The binder covers a largely hydrophobic surface of strands, with adjoining loops and short helices, on a Uma2 family endonuclease from Cyanophyceae. Structures and binding outcomes alike are computed, not measured in a laboratory.

Target sequence: MAGTKYELVEANERGHYPIPALGVELGIWSGRYQNLELPWLRWWDSKGNLLTTSEERLETTELLLAQESQKAERERQRAEKLAEKLRAMGIDPEE

Starting sequence of the 92-residue minibinder: SKEEEIIRKFIKGVAEALNKDAEDESPEALNKIADFFEEMAKEYRDKMPILAREFEATAREFREAAKKGGPLTPEIIIEIMNMPLALSLANQ

Predicted complex (target, then binder):
Amino acid sequence: MAGTKYELVEANERGHYPIPALGVELGIWSGRYQNLELPWLRWWDSKGNLLTTSEERLETTELLLAQESQKAERERQRAEKLAEKLRAMGIDPEE
Amino acid sequence: SKEEEIIRKFIKGVAEALNKDAEDESPEALNKIADFFEEMAKEYRDKMPILAREFEATAREFREAAKKGGPLTPEIIIEIMNMPLALSLANQ
């Protein structure tokens, strides 16, 4: 007797369908992806952590860079205000 | 809903197809997965044409991955099947 052509897969405790040979699980994730708030078909690791795409990781990196740029500008502005106050007091801040 | 049941059956079917082919280290595993999505697209083309278009697009991406000679890997799956069925679109 030939074996079956297909493996039967049951949802695990997390409601996900495991693919053990690849170390991932398939399931439904509700959230915002590509600017749409919907239930999505997504992937988890075998421990139940959501796996991100390269697009998501790039977007996160761009957001962090923008935040750091804004932080650097605020720090520059504060330093300039301090320097102006010191000059008004007759102090050269570069000394 | 009927659409929700179709999606759940589809998700289970994808997992079963991947488990069948997951240990095949040749590009043929990618083409077999593409065949599965093409069959799904044909099955749903009249009932759920938006979903069927997503299946066709997914199949094309697996065909392209197979042309690059790579084996079926988690990275390929994550990148290709994250363009996935928005369940609300399936309710069209």

Binder helix 1 lies across target Y17, I19, L26 and I28, while helix 4 and the following loop cover W40, L41, W43 and L51. Each variant is compared with the parent sequence, the best design so far. Edited positions belong to the binder, and the residues they contact belong to the target.

## Variant 1: A86D

A86, in the loop after helix 4, grazes P39. Predicted binding improves with A86D, which enters the parent sequence. D86 rests against L38, and binder N82 gains contact with R42. The aspartate forms no salt bridge, so the benefit may come from how the loop settles.

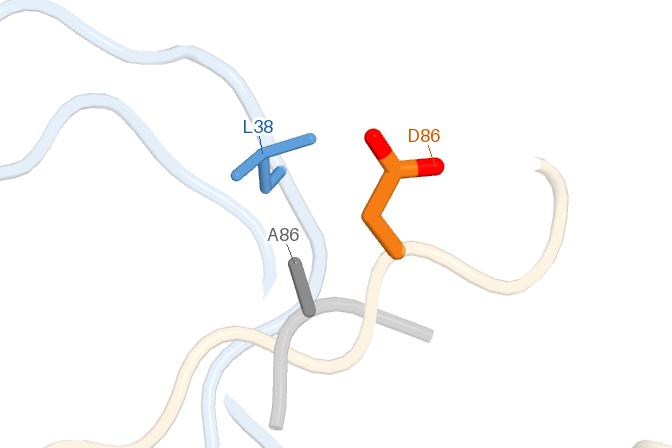
A86D beside target L38, with the old binder overlaid on the new pose: old side chain gray, new orange, target residues blue. In every panel, a dashed line is a polar contact in that particular model; a bond that most other predictions lack is treated as absent in the text.

## Variant 2: N82Q

Loop residue N82 touches Y33 and hydrogen-bonds to R42. With N82Q, predicted affinity holds steady. Q82 keeps Y33 and trades R42 for T53, suggesting that the hydrogen bond is dispensable.

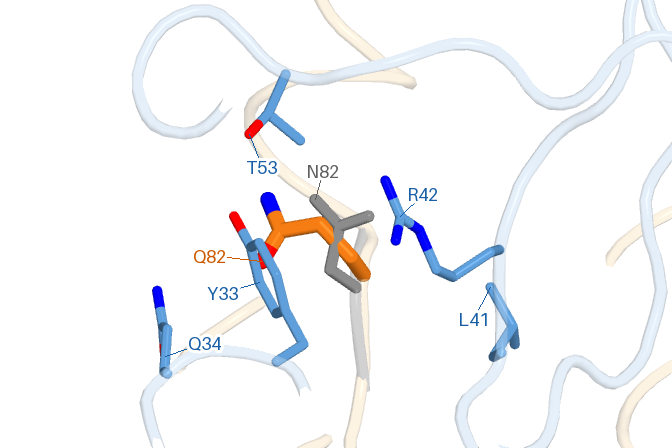
N82Q with target Y33, R42 and T53.

## Variant 3: A22V

A22, in helix 1, lies against target L22. Following A22V, the binder is expected to bind less tightly. Valine touches the same residue; its branched side chain may fit this helical position less well.

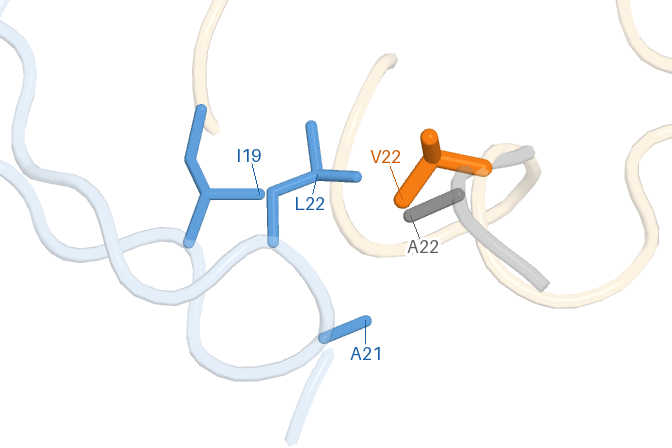
A22V with target I19, A21 and L22.

## Variant 4: K12Y/N19Q/E79S

In helix 1, K12 touches Y17, and N19 contacts V9 and I19 while hydrogen-bonding to the P18 backbone. E79, in helix 4, touches T53, hydrogen-bonds to S54 and pairs with R57. The three edits bring a large predicted decline, and no reliable bound arrangement emerges. Serine cannot replace the salt bridge, but no edit can be blamed individually.

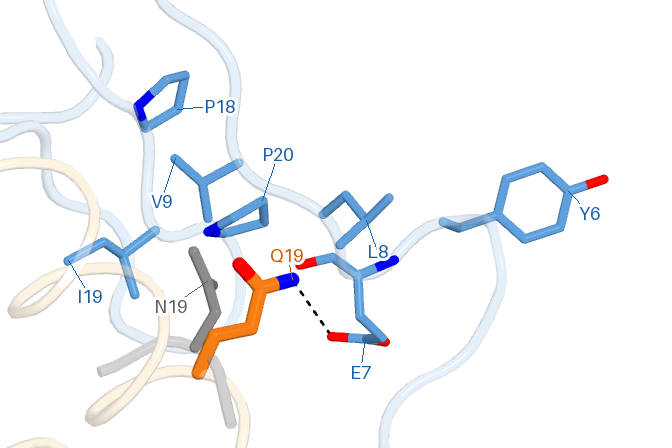
N19Q with target V9, P18 and I19.

## Variant 5: L18Y

L18, in helix 1, sits against I19 and W43. When tyrosine replaces it, predicted affinity falls. Y18 contacts A21 and L22 instead, and binder A22 loses target L22. The ring is probably too large for the leucine's place.

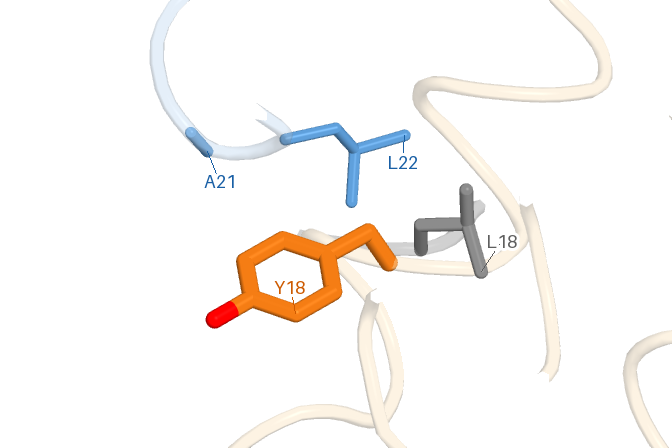
L18Y with target A21 and L22, the old binder overlaid on the new pose.

## Variant 6: E16D/N19S/L72I

E16, in helix 1, touches V9; N19 contacts V9, I19 and the P18 backbone; loop residue L72 brushes L22. Together the edits are a predicted downgrade. D16 hydrogen-bonds to the V9 backbone and I72 meets L22, but S19 hardly reaches its neighbors. Bonds from binder I77 to W43 and N82 to R42 also disappear, leaving the cause unresolved.

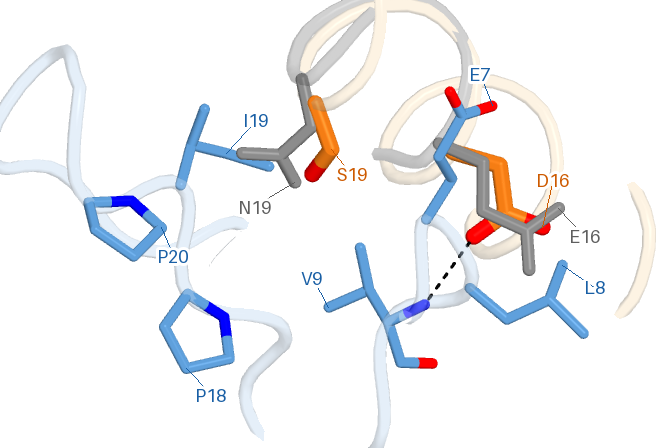
N19S and E16D with target L8, V9, P18 and I19.

## Variant 7: N19L

N19 lies against V9 and I19 and hydrogen-bonds to the P18 backbone. The computed verdict on N19L is little change. Leucine keeps both packing partners without the hydrogen bond, so filling this space may matter more than polarity.

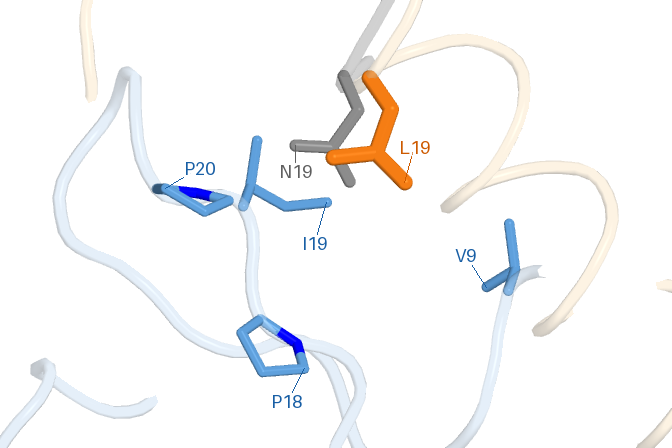
N19L with target V9, P18 and I19.

## Variant 8: I78L

I78, in helix 4, contacts W43, L51 and T53. With I78L, modelled affinity falls. L78 retains only L51, the binder shifts, and binder E79 loses its hydrogen bond to the S54 backbone. Side-chain shape appears to matter here, beyond hydrophobicity.

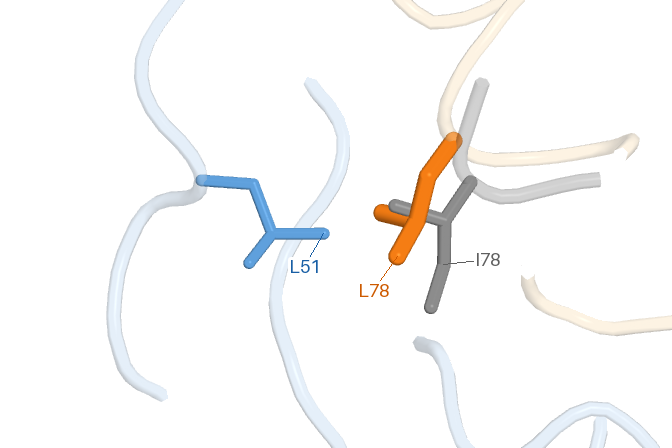
I78L with target L51, the old binder overlaid on the new pose.

## Variant 9: I77A

I77, in helix 4, rests on W43 and hydrogen-bonds to it through the backbone. Following I77A, the binder is predicted to bind about as tightly as the parent sequence. Alanine preserves both interactions, which apparently do not require a large side chain.

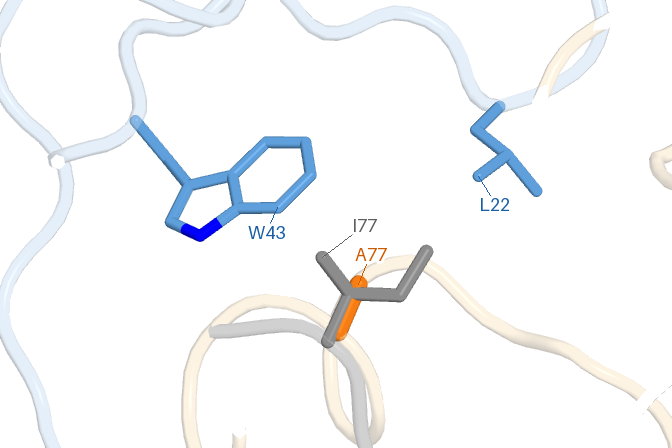
I77A with target L22 and W43.

## Variant 10: E16I/L18P/E79F

E16 touches V9, L18 contacts I19 and W43, and E79 engages T53, S54 and R57. Predicted binding declines sharply, and the model cannot place the binder with confidence. Proline may disrupt helix 1 and phenylalanine cannot pair with R57, but these effects are not separated.

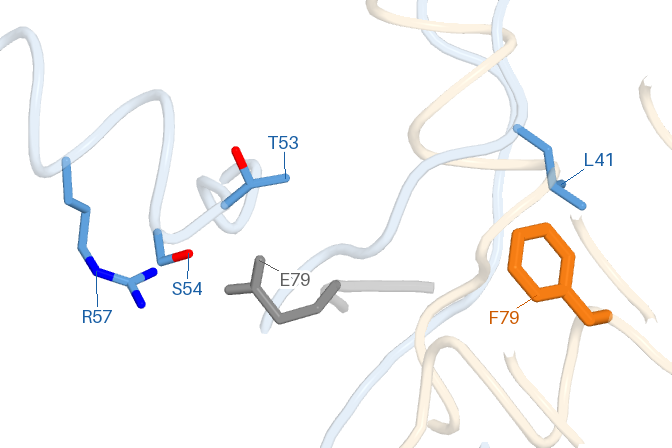
E79F with target T53, S54 and R57, the variant overlaid on the earlier design's pose.

## Variant 11: K12G

K12 lies against Y17. When glycine takes its place, predicted affinity holds. G12 makes a backbone hydrogen bond with V9, and nearby helix 1 contacts rearrange. The lysine side chain seems to contribute little.

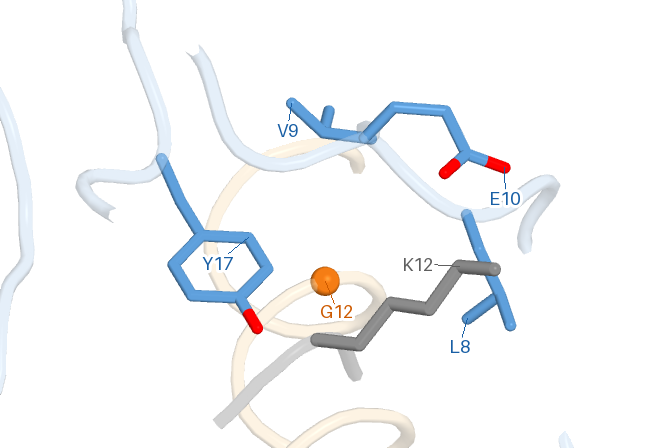
K12G with target V9 and Y17.

## Variant 12: I11V

I11, in helix 1, sits among Y17, L26, I28 and L41. I11V is computed to be neutral for binding. Valine loses L41 but keeps the other three, which seems sufficient in this hydrophobic patch.

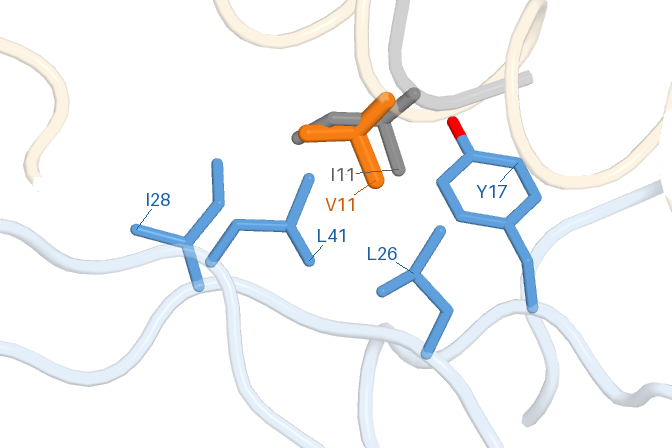
I11V with target Y17, L26, I28 and L41.

## Variant 13: I77L

I77 meets W43 through its side chain and backbone. Predicted binding improves with I77L, which joins A86D in the parent sequence. L77 makes the same contacts, so they do not explain the gain; leucine's greater preference for helices may contribute.

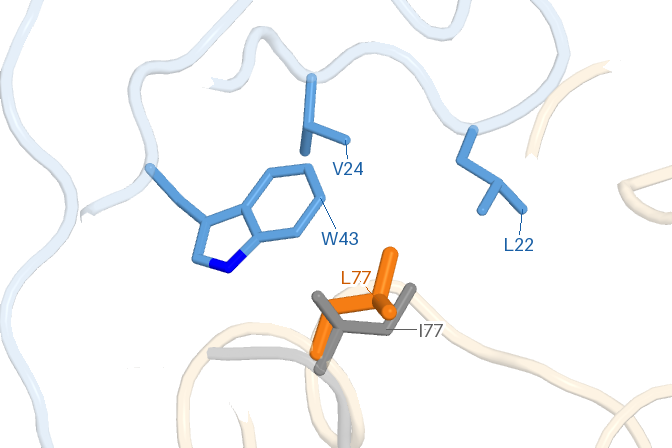
I77L with target L22, V24 and W43.

## Variant 14: I78N

I78 packs against W43, L51 and T53. With I78N, expected affinity falls steeply. N78 still touches L51 and hydrogen-bonds to the backbone of L51 and T52, but loses W43 and T53. The new polar bonds probably cannot repay the loss of a well-fitted hydrophobic group.

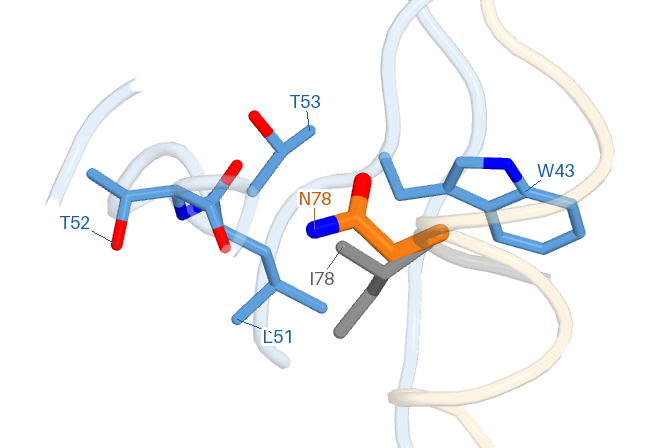
I78N with target W43, L51, T52 and T53.

## Variant 15: I11L/V14I/N82V

I11 contacts Y17, L26, I28 and L41; V14, also in helix 1, touches L26; and N82 now touches only Y33. Following these edits, the binder is predicted to bind more tightly, and all three are carried forward. L11 adds G27, I14 keeps L26, and V82 spans Y33, W40 and R42. Binder I7 and R8 also reach I28 and the G15 backbone, respectively. Broader nonpolar packing is a plausible cause, though the credit cannot be divided.

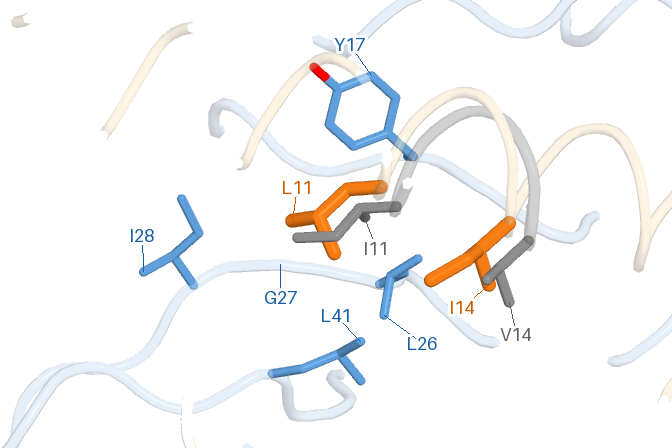
I11L and V14I with target Y17, L26, G27, I28 and L41.

## Variant 16: L18A

L18 bridges I19 and W43. L18A brings a predicted decline from the parent sequence. Alanine reaches only I19. Taken with L18Y, this suggests that the site needs a medium-sized hydrophobic side chain able to touch both.

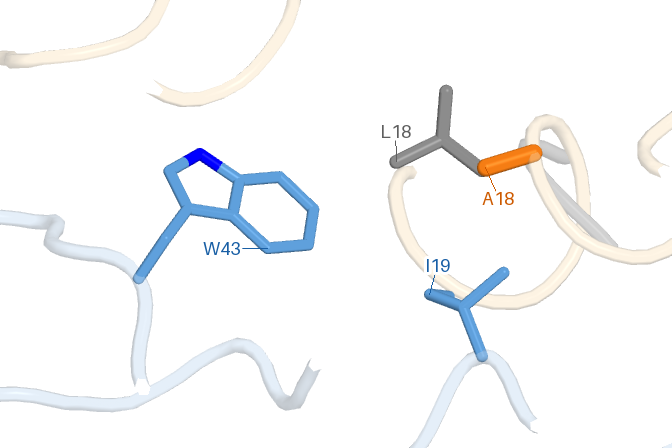
L18A with target I19 and W43.

## Variant 17: M81F

Loop residue M81 contacts L41 and W43, with a backbone hydrogen bond to the latter. When phenylalanine is put here, computed affinity falls. F81 keeps these interactions, but binder I7 and R8 lose their contacts with I28 and G15. The rigid ring may disturb the seating of helix 1.

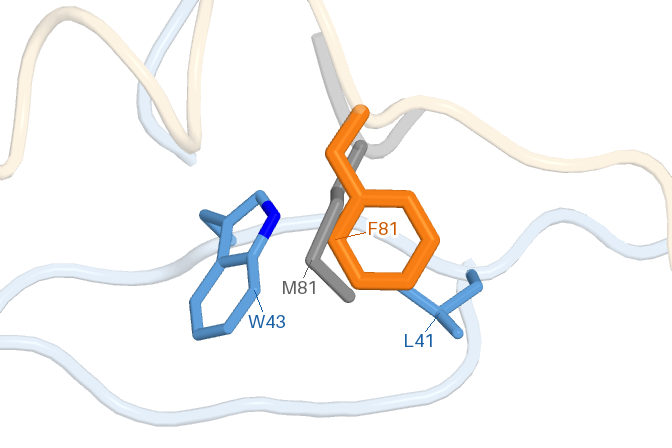
M81F with target L41 and W43.

## Variant 18: K12R

K12 touches Y17 and now forms a salt bridge with E10. K12R is a neutral edit for predicted binding. Arginine keeps Y17 without the salt bridge, consistent with the tolerance seen for glycine.

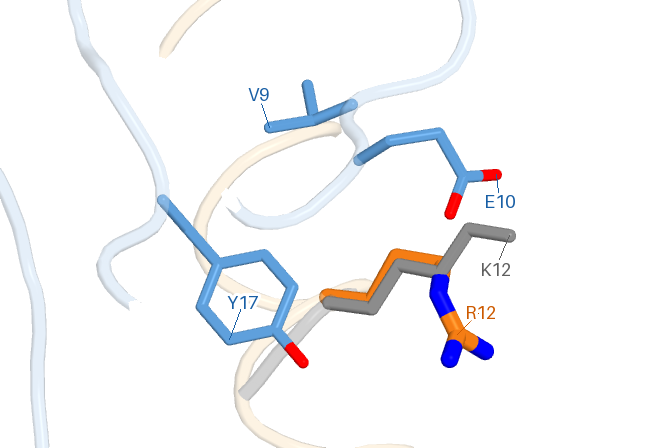
K12R with target V9, E10 and Y17.

## What the predictions favor

The best design is variant 15, carrying I11L/V14I/I77L/N82V/A86D. It has a confidently modelled interface and is predicted to bind far better than the starting design.

Final sequence: SKEEEIIRKFLKGIAEALNKDAEDESPEALNKIADFFEEMAKEYRDKMPILAREFEATAREFREAAKKGGPLTPEILIEIMVMPLDLSLANQ

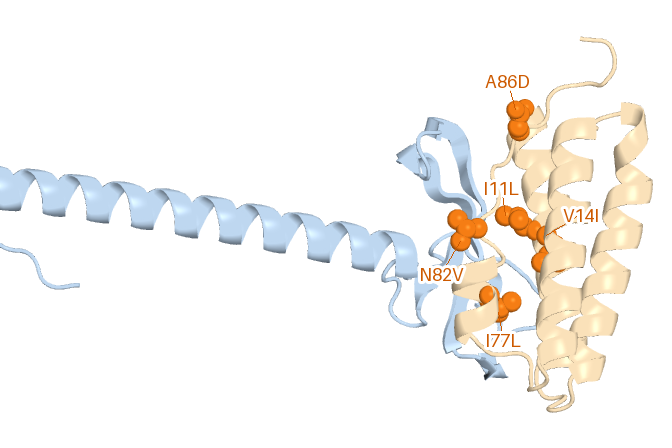
The final complex, with the target pale blue, the binder pale orange and side chains that differ from the start as orange spheres.

The predictions favor closely fitted, nonaromatic hydrophobic side chains on this surface. Binder L11 and I14 cover the patch around target L26, L18 bridges I19 and W43, L77 and M81 rest on W43, and I78 meets L51. In the loop, V82 lies against Y33, W40 and R42, while M83 and L85 hydrogen-bond backbone to backbone with L41 and P39. Aspartate is favored over alanine at 86, although it makes no clear contact in the final model.

Binder E79 supplies a polar anchor at S54 and R57 and seems worth keeping, though it is only ever replaced alongside other edits. Position 12 is permissive, position 19 accepts asparagine or leucine, and position 11 tolerates valine. The predictions disfavor aromatic rings at 18 and 81, alanine at 18, valine at 22, and leucine or, especially, asparagine at 78.